# Reading an Interface Through Its Changes: A Nanobody Against a HepT-Family Toxin

The target is a HepT-family RNase toxin from Tessaracoccus, the toxin half of a type VII toxin-antitoxin system. The sequence shown may be only one domain of it.

Target sequence: MVPKQFSDVVVLERLRLIERQLRTLADIEANPDRGVIEQLAVERILTQLVDLAVGINLHIVGSLGNVAPTDAAESFREAAAQGLIPRAVAEALIPSVGMRNVLIHEYVRVDEQRVNKAVPLALEQFERYVQSVARWLAAHAG

The site lies mostly on two helical stretches of the target, residues 8 to 23 and 127 to 141, with Phe6 in a nearby loop. It mixes a greasy surface (Leu12, Leu15, Val130, Ala134, Leu137, Ala138, Ala141) with charged residues: Asp8, Glu19 and Glu127 are negative, while Arg16, Arg20, Arg23 and Arg135 are positive.

The binder is a nanobody, which meets the target mainly through three loops, CDR1 to CDR3. Numbering simply counts along each chain.

Starting design: EVQLVESGGGLVQAGGSLRLSCVASGITVETALLAWYRQPPGNERDWVATIFLSSTDYADSVKGRFTVSRDNAKNTLYLQMNSLEPEDTATYYCWDLEHNIWGQGTLVTVSS

Folding the sequences together gives this model.
Amino acid sequence: MVPKQFSDVVVLERLRLIERQLRTLADIEANPDRGVIEQLAVERILTQLVDLAVGINLHIVGSLGNVAPTDAAESFREAAAQGLIPRAVAEALIPSVGMRNVLIHEYVRVDEQRVNKAVPLALEQFERYVQSVARWLAAHAG
Amino acid sequence: EVQLVESGGGLVQAGGSLRLSCVASGITVETALLAWYRQPPGNERDWVATIFLSSTDYADSVKGRFTVSRDNAKNTLYLQMNSLEPEDTATYYCWDLEHNIWGQGTLVTVSS
């Protein structure tokens, strides 16, 4: 048995935050009269979802003794390679890294239509991300 | 203080059903990563099922026969066991990942 070098508490806390953010995002999506405040919240939530998932990827992948991923997109690829998440989930979420960068660094280039189209994908794929990581944690706790 | 208390075990004929309960205190079942394990007599503890948020997962040996669920208002985890087989005879435990806390277990005996 190899000693665990990552914190279950840190991972669980971030997974709970992801799920809370997905719930909020779903509530906003259900409201047809989205105003400026709701649009800003959507944009903030999308960036937070990516950052939380990348943080989990780096935390776990780094603890497995491999070379740490050099960027956010690579963190998803390595998470899939280590079996933390399915390859399909990683491939679906890698483009969200690019969107996150635009939302934070290039706000004048933000396209609300692209942001709004990303919401259903985020709801589906980040939920699959949460489920996959939880399965991985349970398998590696015993 | 985190505590998990299992109940609902007993003697049942093959093909029968039982529902196990795990009442939790000191944690919130709605947001916890919880699992059921079982220990057959003379054997190691085997994973049965996991529940976390909206996700559930099952060992192949029980898939389709067992269902994990929870009642957030009662802070209780359940394991519904259907189509029981003699091989399901074991002491069943609930487990909380975050605190690494186990219940005391409840014995299920399935007779032919």

No binding was measured for these notes: the structures and the effects on binding are all computed. Whether any of these designs truly binds is unknown. In each round, changes were made to the best design so far, called the reference.

## Round 1: Asp57Tyr and Leu97Ile

In the binder's CDR2, Asp57 formed a salt bridge with the target's Arg135. In CDR3, Leu97 touched Asp8, Leu12, Leu137 and Ala141. Asp57Tyr with Leu97Ile vs. the reference, in predicted binding: a large advantage to the reference, which was kept. The model gave no dependable placement for the variant, so its contacts cannot be read. One likely factor is that tyrosine has no negative charge to offer Arg135.

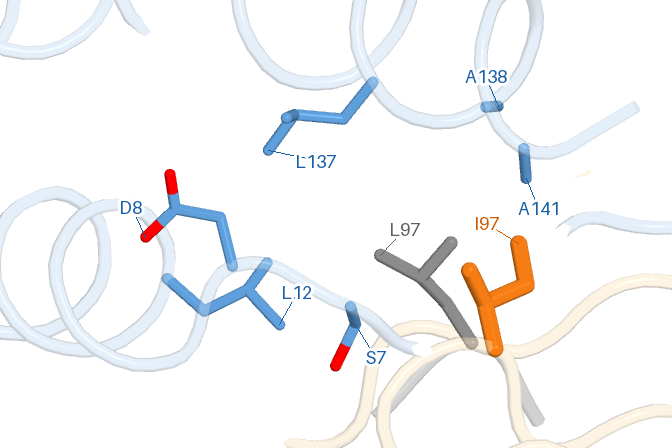
Close-up of Leu97Ile, with the old side chain gray, the new one orange and the target's residues, including Asp8, Leu12, Leu137 and Ala141, in blue. Each close-up shows one of several predicted models, with close polar atoms joined by dashes; the text goes by what most predictions agree on, which may be fewer bonds.

## Round 2: Leu53Met and Leu97Tyr

Leu53, in CDR2, rested against the target's Glu19, and Leu97 was as described in Round 1. Against the target, the double variant was predicted to perform far better than the reference, and it became the new one. Met53 now reached Arg16 as well as Glu19. Tyr97 kept all of the leucine's contacts and added a hydrogen bond to Asp8. That bond probably helped, since tyrosine offers both a greasy ring and a polar hydroxyl, but the two changes were not tested apart.

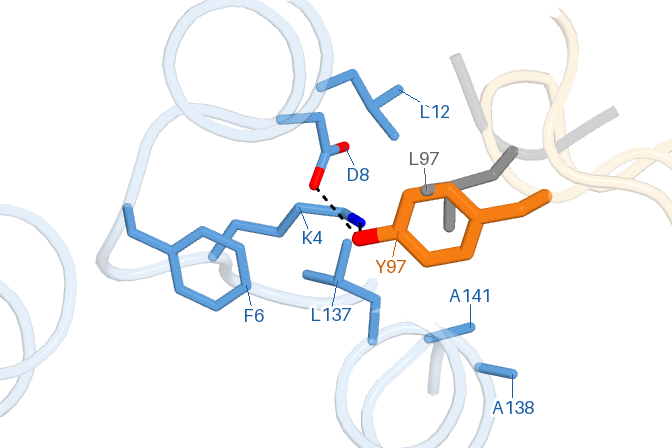
Close-up of Leu97Tyr, with target residues including Asp8, Leu12, Leu137 and Ala141.

## Round 3: Phe52Leu, Asp57Phe and Glu98Met

Phe52, in CDR2, lay against the target's Leu12, Leu15, Arg16 and Val130. Asp57 touched Gln131 and paired with Arg135, while Glu98, in CDR3, touched Leu12 and paired with Arg16. When the three changes were modeled together, the complex was predicted to be strongly destabilized, so the reference stood. No trustworthy pose emerged. Phenylalanine and methionine are uncharged, so the loss of both salt bridges is a plausible cause.

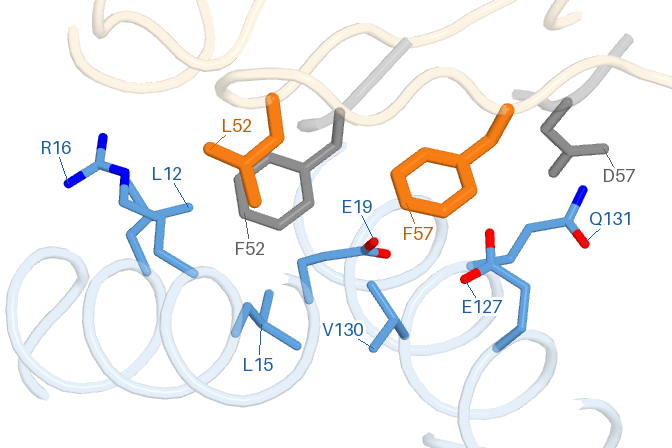
Close-up of Phe52Leu and Asp57Phe, with target residues including Leu12, Leu15, Arg16, Val130 and Gln131.

## Round 4: Ser54Tyr, Asp57Tyr and Glu98Phe

Ser54, in CDR2, hydrogen-bonded to the target's Glu19. Asp57 and Glu98 still held their salt bridges to Arg135 and Arg16. In silico, this trio should greatly lower affinity for the target, and the reference was retained. The variant's position on the target was too uncertain to interpret. As in Round 3, both acids gave way to neutral side chains, which may be the main problem, though the bulk of Tyr54 cannot be ruled out.

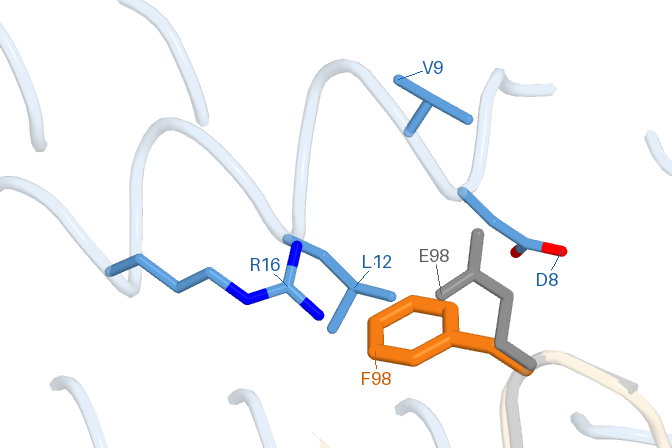
Close-up of Glu98Phe, laid onto the earlier design's pose, with target residues Asp8, Val9, Leu12 and Arg16.

## Round 5: Met53Arg

This was a single change, so its effect can be read directly. Met53 touched the target's Arg16 and Glu19. Bearing the Met53Arg substitution, the binder is predicted to bind the target far less strongly, and the reference did not change. The model could not place the variant reliably. Arginine might have been drawn to Glu19, but it also brings a positive charge close to Arg16, and that repulsion may have dominated.

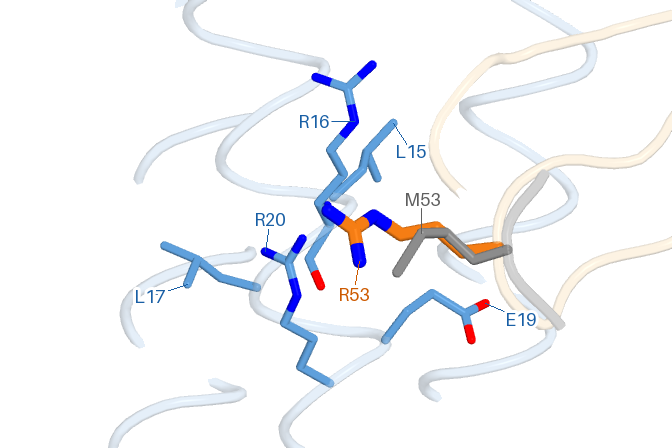
Close-up of Met53Arg, laid onto the earlier design's pose, with target residues including Arg16, Glu19 and Arg20.

## Round 6: Thr31Gln and Phe52Trp

Thr31, in CDR1, touched the target's Arg16 and hydrogen-bonded to it through its own backbone. Phe52 covered Leu12, Leu15, Arg16 and Val130. Together, Thr31Gln and Phe52Trp are expected to weaken binding severely, so the earlier design remained the reference. No clear pose was found to show why. Both new side chains are larger than the old ones, and crowding is a reasonable guess.

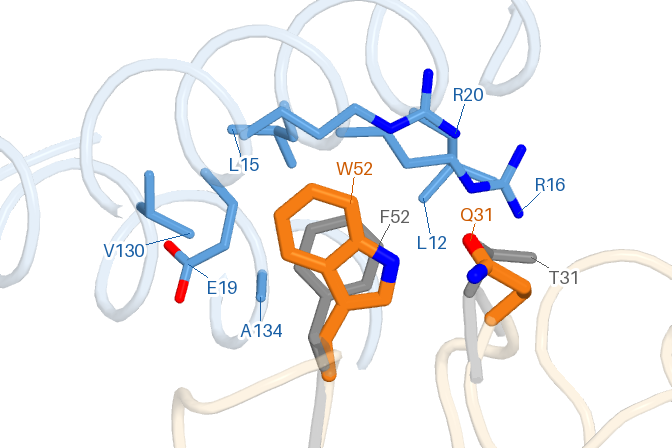
Close-up of Phe52Trp and Thr31Gln, with target residues including Leu12, Leu15, Arg16 and Val130.

## Round 7: Leu33Phe, Phe52Tyr and Ser54Asn

Leu33, in CDR1, sat against the target's Leu12, Ala134 and Leu137. Phe52 had the same contacts as before, and Ser54 hydrogen-bonded to Glu19. The triple variant vs. the reference, in predicted binding: a large advantage to the reference, which carried on. Again the modeled placement was not dependable. Tyr52 would bring a polar hydroxyl to a largely greasy area, which may have hurt, but three simultaneous changes leave the blame unassigned.

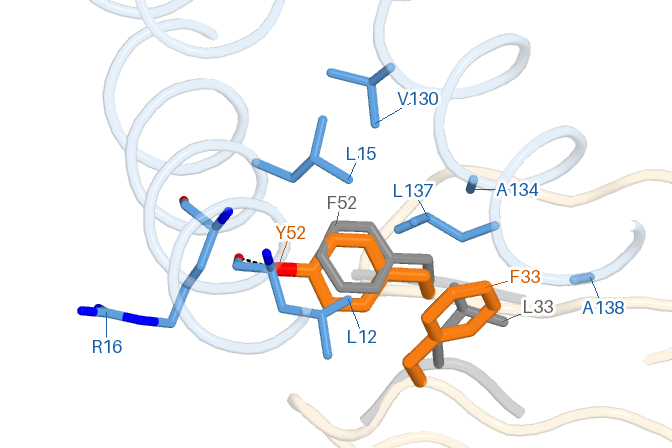
Close-up of Phe52Tyr and Leu33Phe, with target residues including Leu12, Leu15, Ala134 and Leu137.

## Round 8: Phe52Pro and Tyr97Ile

Phe52 still covered Leu12, Leu15, Arg16 and Val130. Tyr97 touched Asp8, Leu12, Leu137 and Ala141 and hydrogen-bonded to Asp8. Against the target, this pair was predicted to perform far worse than the reference, which was left in place. There was no reliable pose to compare. Isoleucine's side chain cannot form a hydrogen bond, so losing the link to Asp8 probably contributed. Proline's share is unknown.

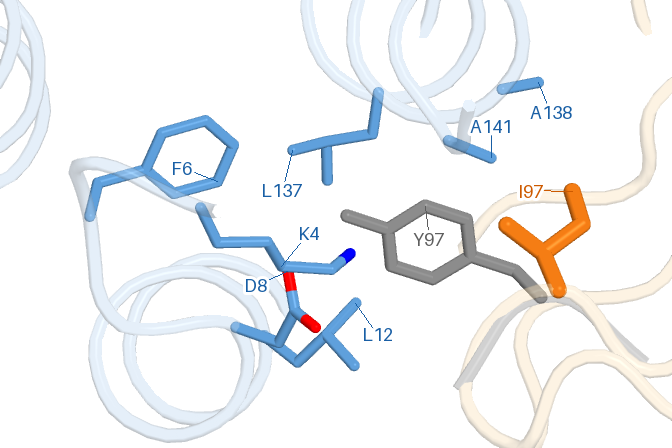
Close-up of Tyr97Ile, laid onto the earlier design's pose, with target residues including Asp8, Leu12, Leu137 and Ala141.

## Round 9: Ser54Asn and Tyr97His

Ser54 hydrogen-bonded to the target's Glu19, and Tyr97 kept its Asp8 bond and its greasy contacts. When Ser54Asn and Tyr97His were modeled, the complex was predicted to be strongly destabilized, and the reference held. Here the new contacts were visible. Asn54 bonded to Arg23 instead. His97 kept the Asp8 bond and gained one to the backbone of Leu137, but lost Leu12 and Ala141. Histidine is smaller and more polar than tyrosine, which probably suits this greasy patch less well.

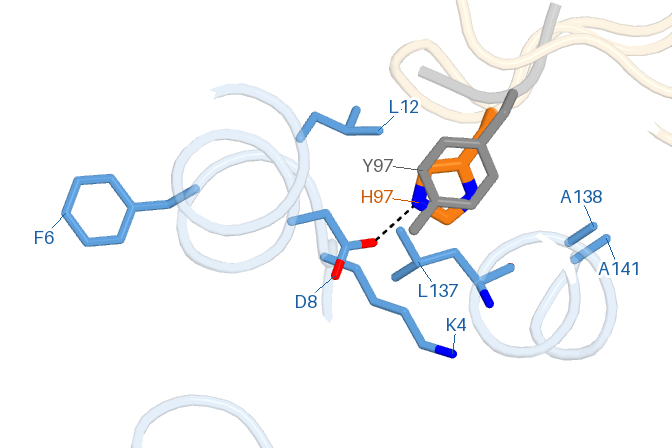
Close-up of Tyr97His, with target residues including Asp8, Leu12, Leu137 and Ala141.

## Round 10: Ser55Ile and Asp57Tyr

Ser55, in CDR2, made only loose contact with the target's Glu19, Glu127, Val130 and Gln131. Asp57 touched Gln131 and paired with Arg135. In silico, the two changes should greatly lower affinity for the target, so the reference was not replaced. Ile55 settled against Glu127, Val130 and Gln131. Tyr57 touched Gln131 and Arg135 and bonded to the backbone of Arg135, but the salt bridge was gone. Losing that charge pair may have outweighed the added contact.

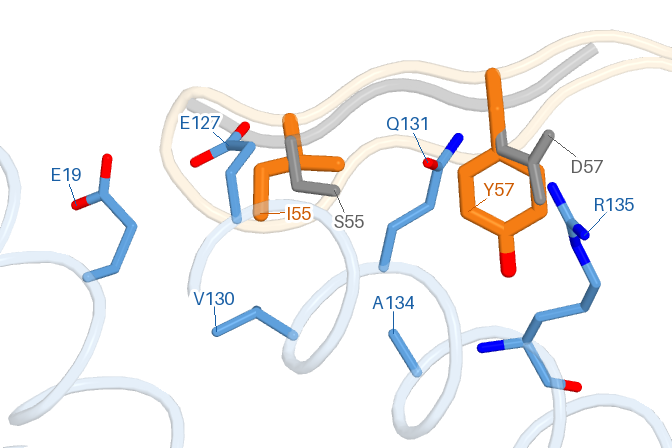
Close-up of Ser55Ile and Asp57Tyr, with target residues including Glu127, Val130, Gln131 and Arg135.

## Round 11: Phe52Leu

This change appeared in Round 3 with two others; now it was made alone, in the same reference. Phe52 touched Leu12, Leu15, Arg16 and Val130. Bearing the Phe52Leu substitution, the binder is predicted to bind the target more strongly, and it became the new reference. Leu52 kept only Leu12 and Leu15. Elsewhere, Ser55 gained a hydrogen bond to Glu127, Trp95 reached Phe6, and Tyr97 shifted its bond from Asp8's side chain to its backbone. The contacts do not clearly explain the gain. The result does suggest that the trouble in Round 3 came with Asp57Phe, Glu98Met or the combination.

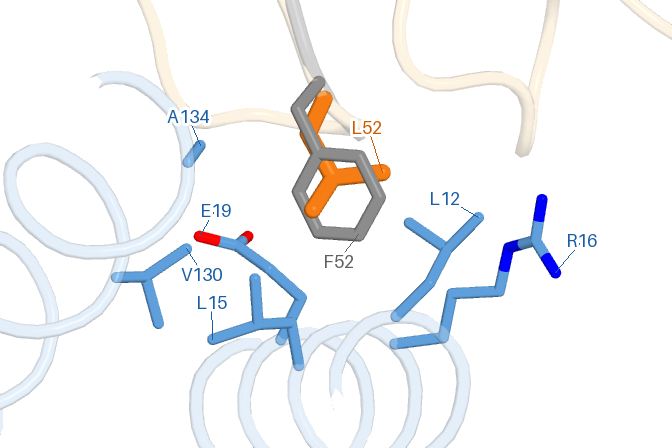
Close-up of Phe52Leu, with target residues including Leu12, Leu15, Arg16 and Val130.

## Round 12: Trp95Ile

Trp95, in CDR3, touched the target's Phe6, Ala138 and Ala141. Made alone, Trp95Ile is expected to weaken binding severely, and the reference was kept. The model offered no convincing pose. Isoleucine is greasy too, but it is much smaller and has no aromatic ring, so it probably covers less of this surface.

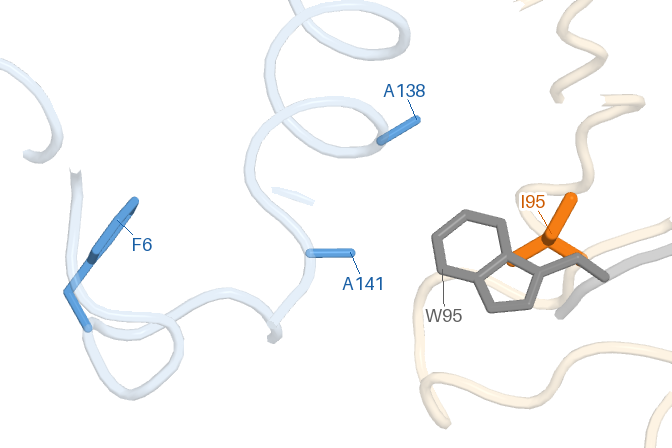
Close-up of Trp95Ile, with target residues Phe6, Ala138 and Ala141.

## Round 13: Asp57Gln and Asn100Leu

Asp57 touched Gln131 and paired with Arg135, while Asn100, in CDR3, touched Phe6. Asp57Gln with Asn100Leu vs. the reference, in predicted binding: a large advantage to the reference, which stayed. The variant's placement was too unsure to read. Glutamine is polar but uncharged, so it cannot replace the salt bridge. What Asn100Leu contributed remains open.

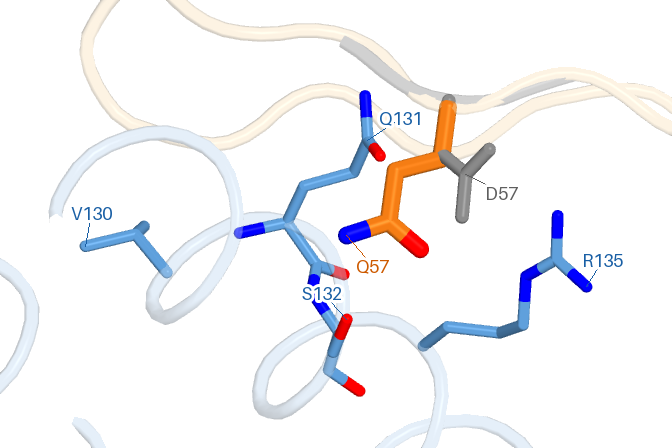
Close-up of Asp57Gln, laid onto the earlier design's pose, with target residues including Gln131 and Arg135.

## Round 14: Asp57Leu and Tyr97Trp

Asp57 was as in the previous round. Tyr97 now touched Ser7, Leu12, Leu137 and Ala141 and bonded to the backbone of Asp8. Against the target, the double variant was predicted to perform far worse than the reference, which went forward unchanged. No usable pose resulted. Leucine cannot pair with Arg135, a likely cost. Tryptophan is aromatic but bulkier than tyrosine, and its separate effect was not tested.

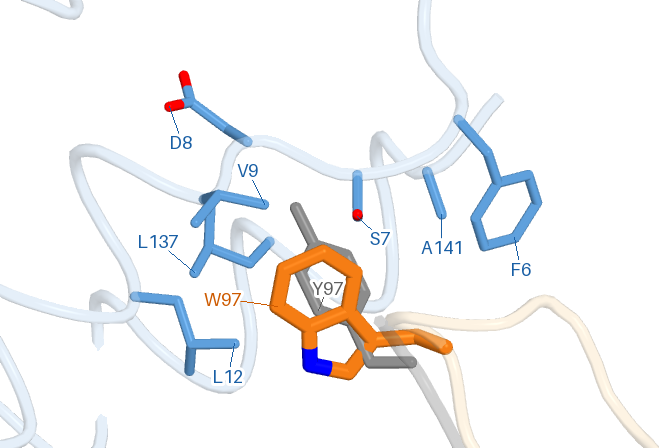
Close-up of Tyr97Trp, laid onto the earlier design's pose, with target residues including Ser7, Asp8, Leu12 and Leu137.

## Round 15: Thr50Ser and Tyr97Asn

Thr50, in CDR2, had only a faint contact with the target's Ala134, and Tyr97 was as in Round 14. When both changes were modeled, the complex was predicted to be strongly destabilized, so the reference survived. Ser50 made no lasting contact, and Asn97 touched only Asp8. Trp95 lost Phe6, and Leu52 lost Leu12. Asparagine is small and polar, so it probably could not cover the greasy surface that tyrosine had covered.

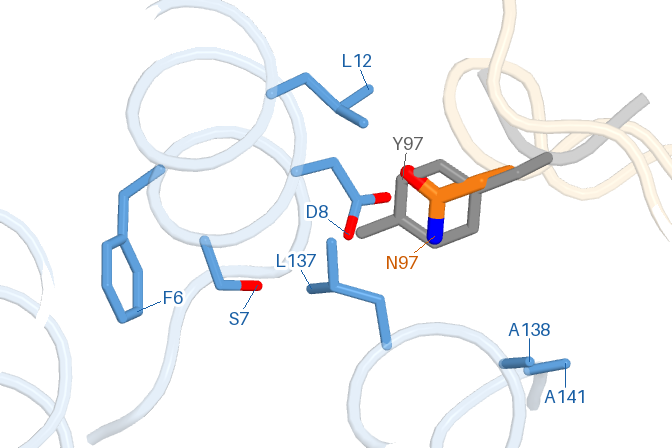
Close-up of Tyr97Asn, with target residues including Ser7, Asp8, Leu12 and Leu137.

## Round 16: Ser54Asp, Ser55Ala and Thr56Ile

Three neighbors in CDR2 changed together. Ser54 lay loosely near Glu19, Arg23 and Glu127, Ser55 hydrogen-bonded to Glu127, and Thr56 bonded to Gln131 through its backbone. In silico, this trio should raise affinity for the target, and it became the new reference. Asp54 formed a salt bridge with Arg23, though it also sat near the like-charged Glu19. Ala55 bonded to Glu127 through its backbone and touched Val130 and Gln131, while Ile56 kept its backbone bond. The new charge pair may have helped, but no single change can claim the gain.

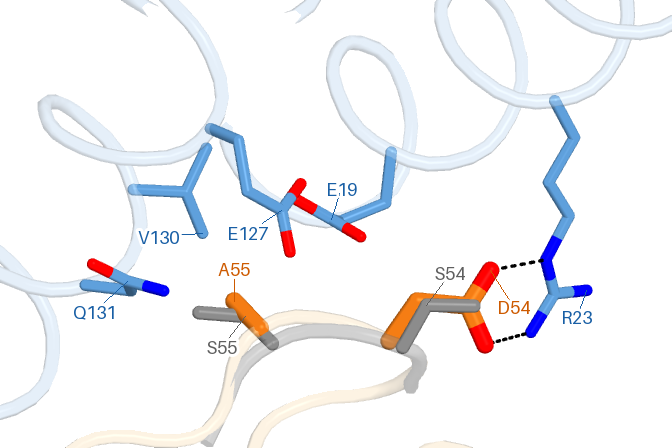
Close-up of Ser55Ala and Ser54Asp, with target residues Glu19, Arg23, Glu127, Val130 and Gln131.

## Round 17: Leu33Ile, Ile56Tyr and Tyr97Leu

Leu33 touched Leu12, Ala134 and Leu137, and Ile56 held Gln131 through its backbone. Tyr97 was again bonded to Asp8's side chain and touched Leu12, Leu137 and Ala141. Bearing these three substitutions, the binder is predicted to bind the target far less strongly, and the reference was not displaced. Its pose could not be trusted. Leucine at 97 cannot make the bond to Asp8, which may be part of the loss.

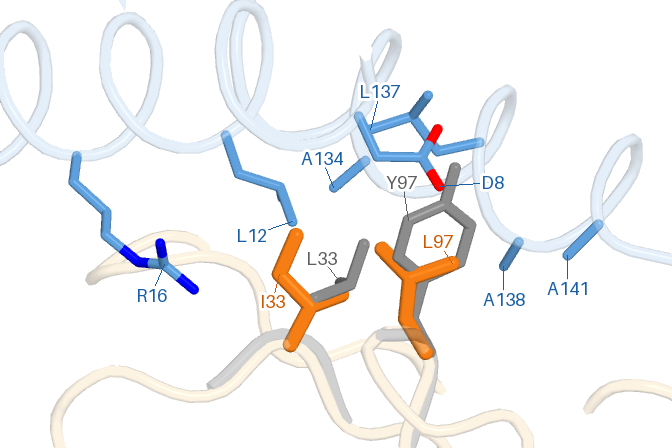
Close-up of Tyr97Leu and Leu33Ile, laid onto the earlier design's pose, with target residues including Asp8, Leu12, Ala134 and Leu137.

## Round 18: Thr31Ser, Met53Val and Tyr97Lys

Thr31 bonded to Arg16 through its backbone, Met53 touched Arg16 and Glu19, and Tyr97 was as in Round 17. Together, these changes are expected to weaken binding, by a plain rather than a large margin, so the reference remained. Ser31 and Val53 kept the contacts of the residues they replaced. Lys97 formed a salt bridge with Asp8 and bonded to the backbones of Leu137 and His140, but lost Leu12 and Ala141. Gaining charge at the expense of greasy contact was probably a poor trade.

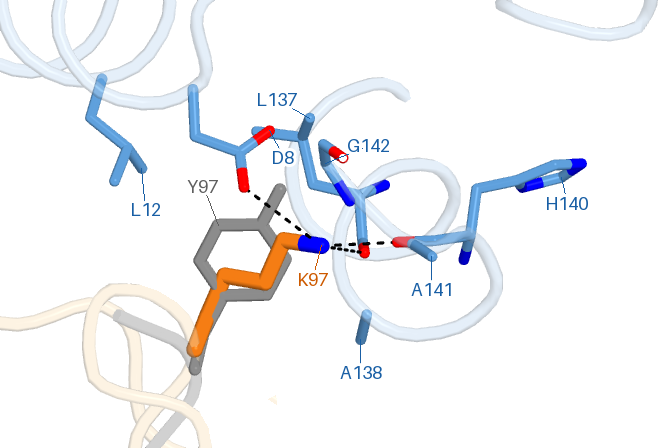
Close-up of Tyr97Lys, with target residues including Asp8, Leu12, Leu137 and His140.

## The Best Design

The overall best is the design from Round 16, predicted to bind far more strongly than the start.

Final design: EVQLVESGGGLVQAGGSLRLSCVASGITVETALLAWYRQPPGNERDWVATILMDAIDYADSVKGRFTVSRDNAKNTLYLQMNSLEPEDTATYYCWDYEHNIWGQGTLVTVSS

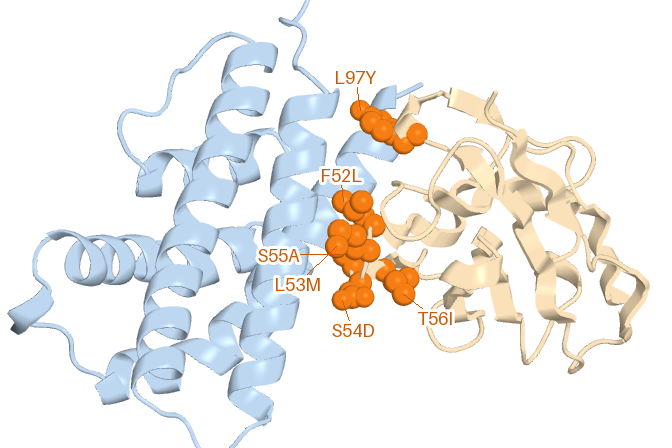
The whole final complex, with the target pale blue, the binder pale orange and the side chains that differ from the start shown as orange spheres.

## What This Target Wants From a Binder

The predictions favor a binder that covers the greasy surface and answers the charges around it.

Position 97 does both. Tyrosine, which touches Leu12, Leu137 and Ala141 and bonds to Asp8, was favored over every alternative tried, although each came with other changes. Position 95 favors tryptophan against Ala138 and Ala141; isoleucine alone was predicted to be far worse.

Position 52 favors leucine, the one replacement for phenylalanine shown to help by itself. Tryptophan, tyrosine and proline appeared only in losing combinations. Leucine at 33 also fits the greasy patch, though its replacements were never tested alone.

Keep acids at 57 and 98, facing Arg135 and Arg16. Every variant that gave up either one was predicted to be far worse, always alongside other changes. Aspartate at 54, facing Arg23, looks promising on the same logic, but it arrived with Ala55 and Ile56.

At 53, an uncharged, greasy side chain such as methionine is favored, and arginine is best avoided. More broadly, be wary of neutral replacements for the paired acids, and of small or polar side chains where tyrosine 97 covers the greasy surface.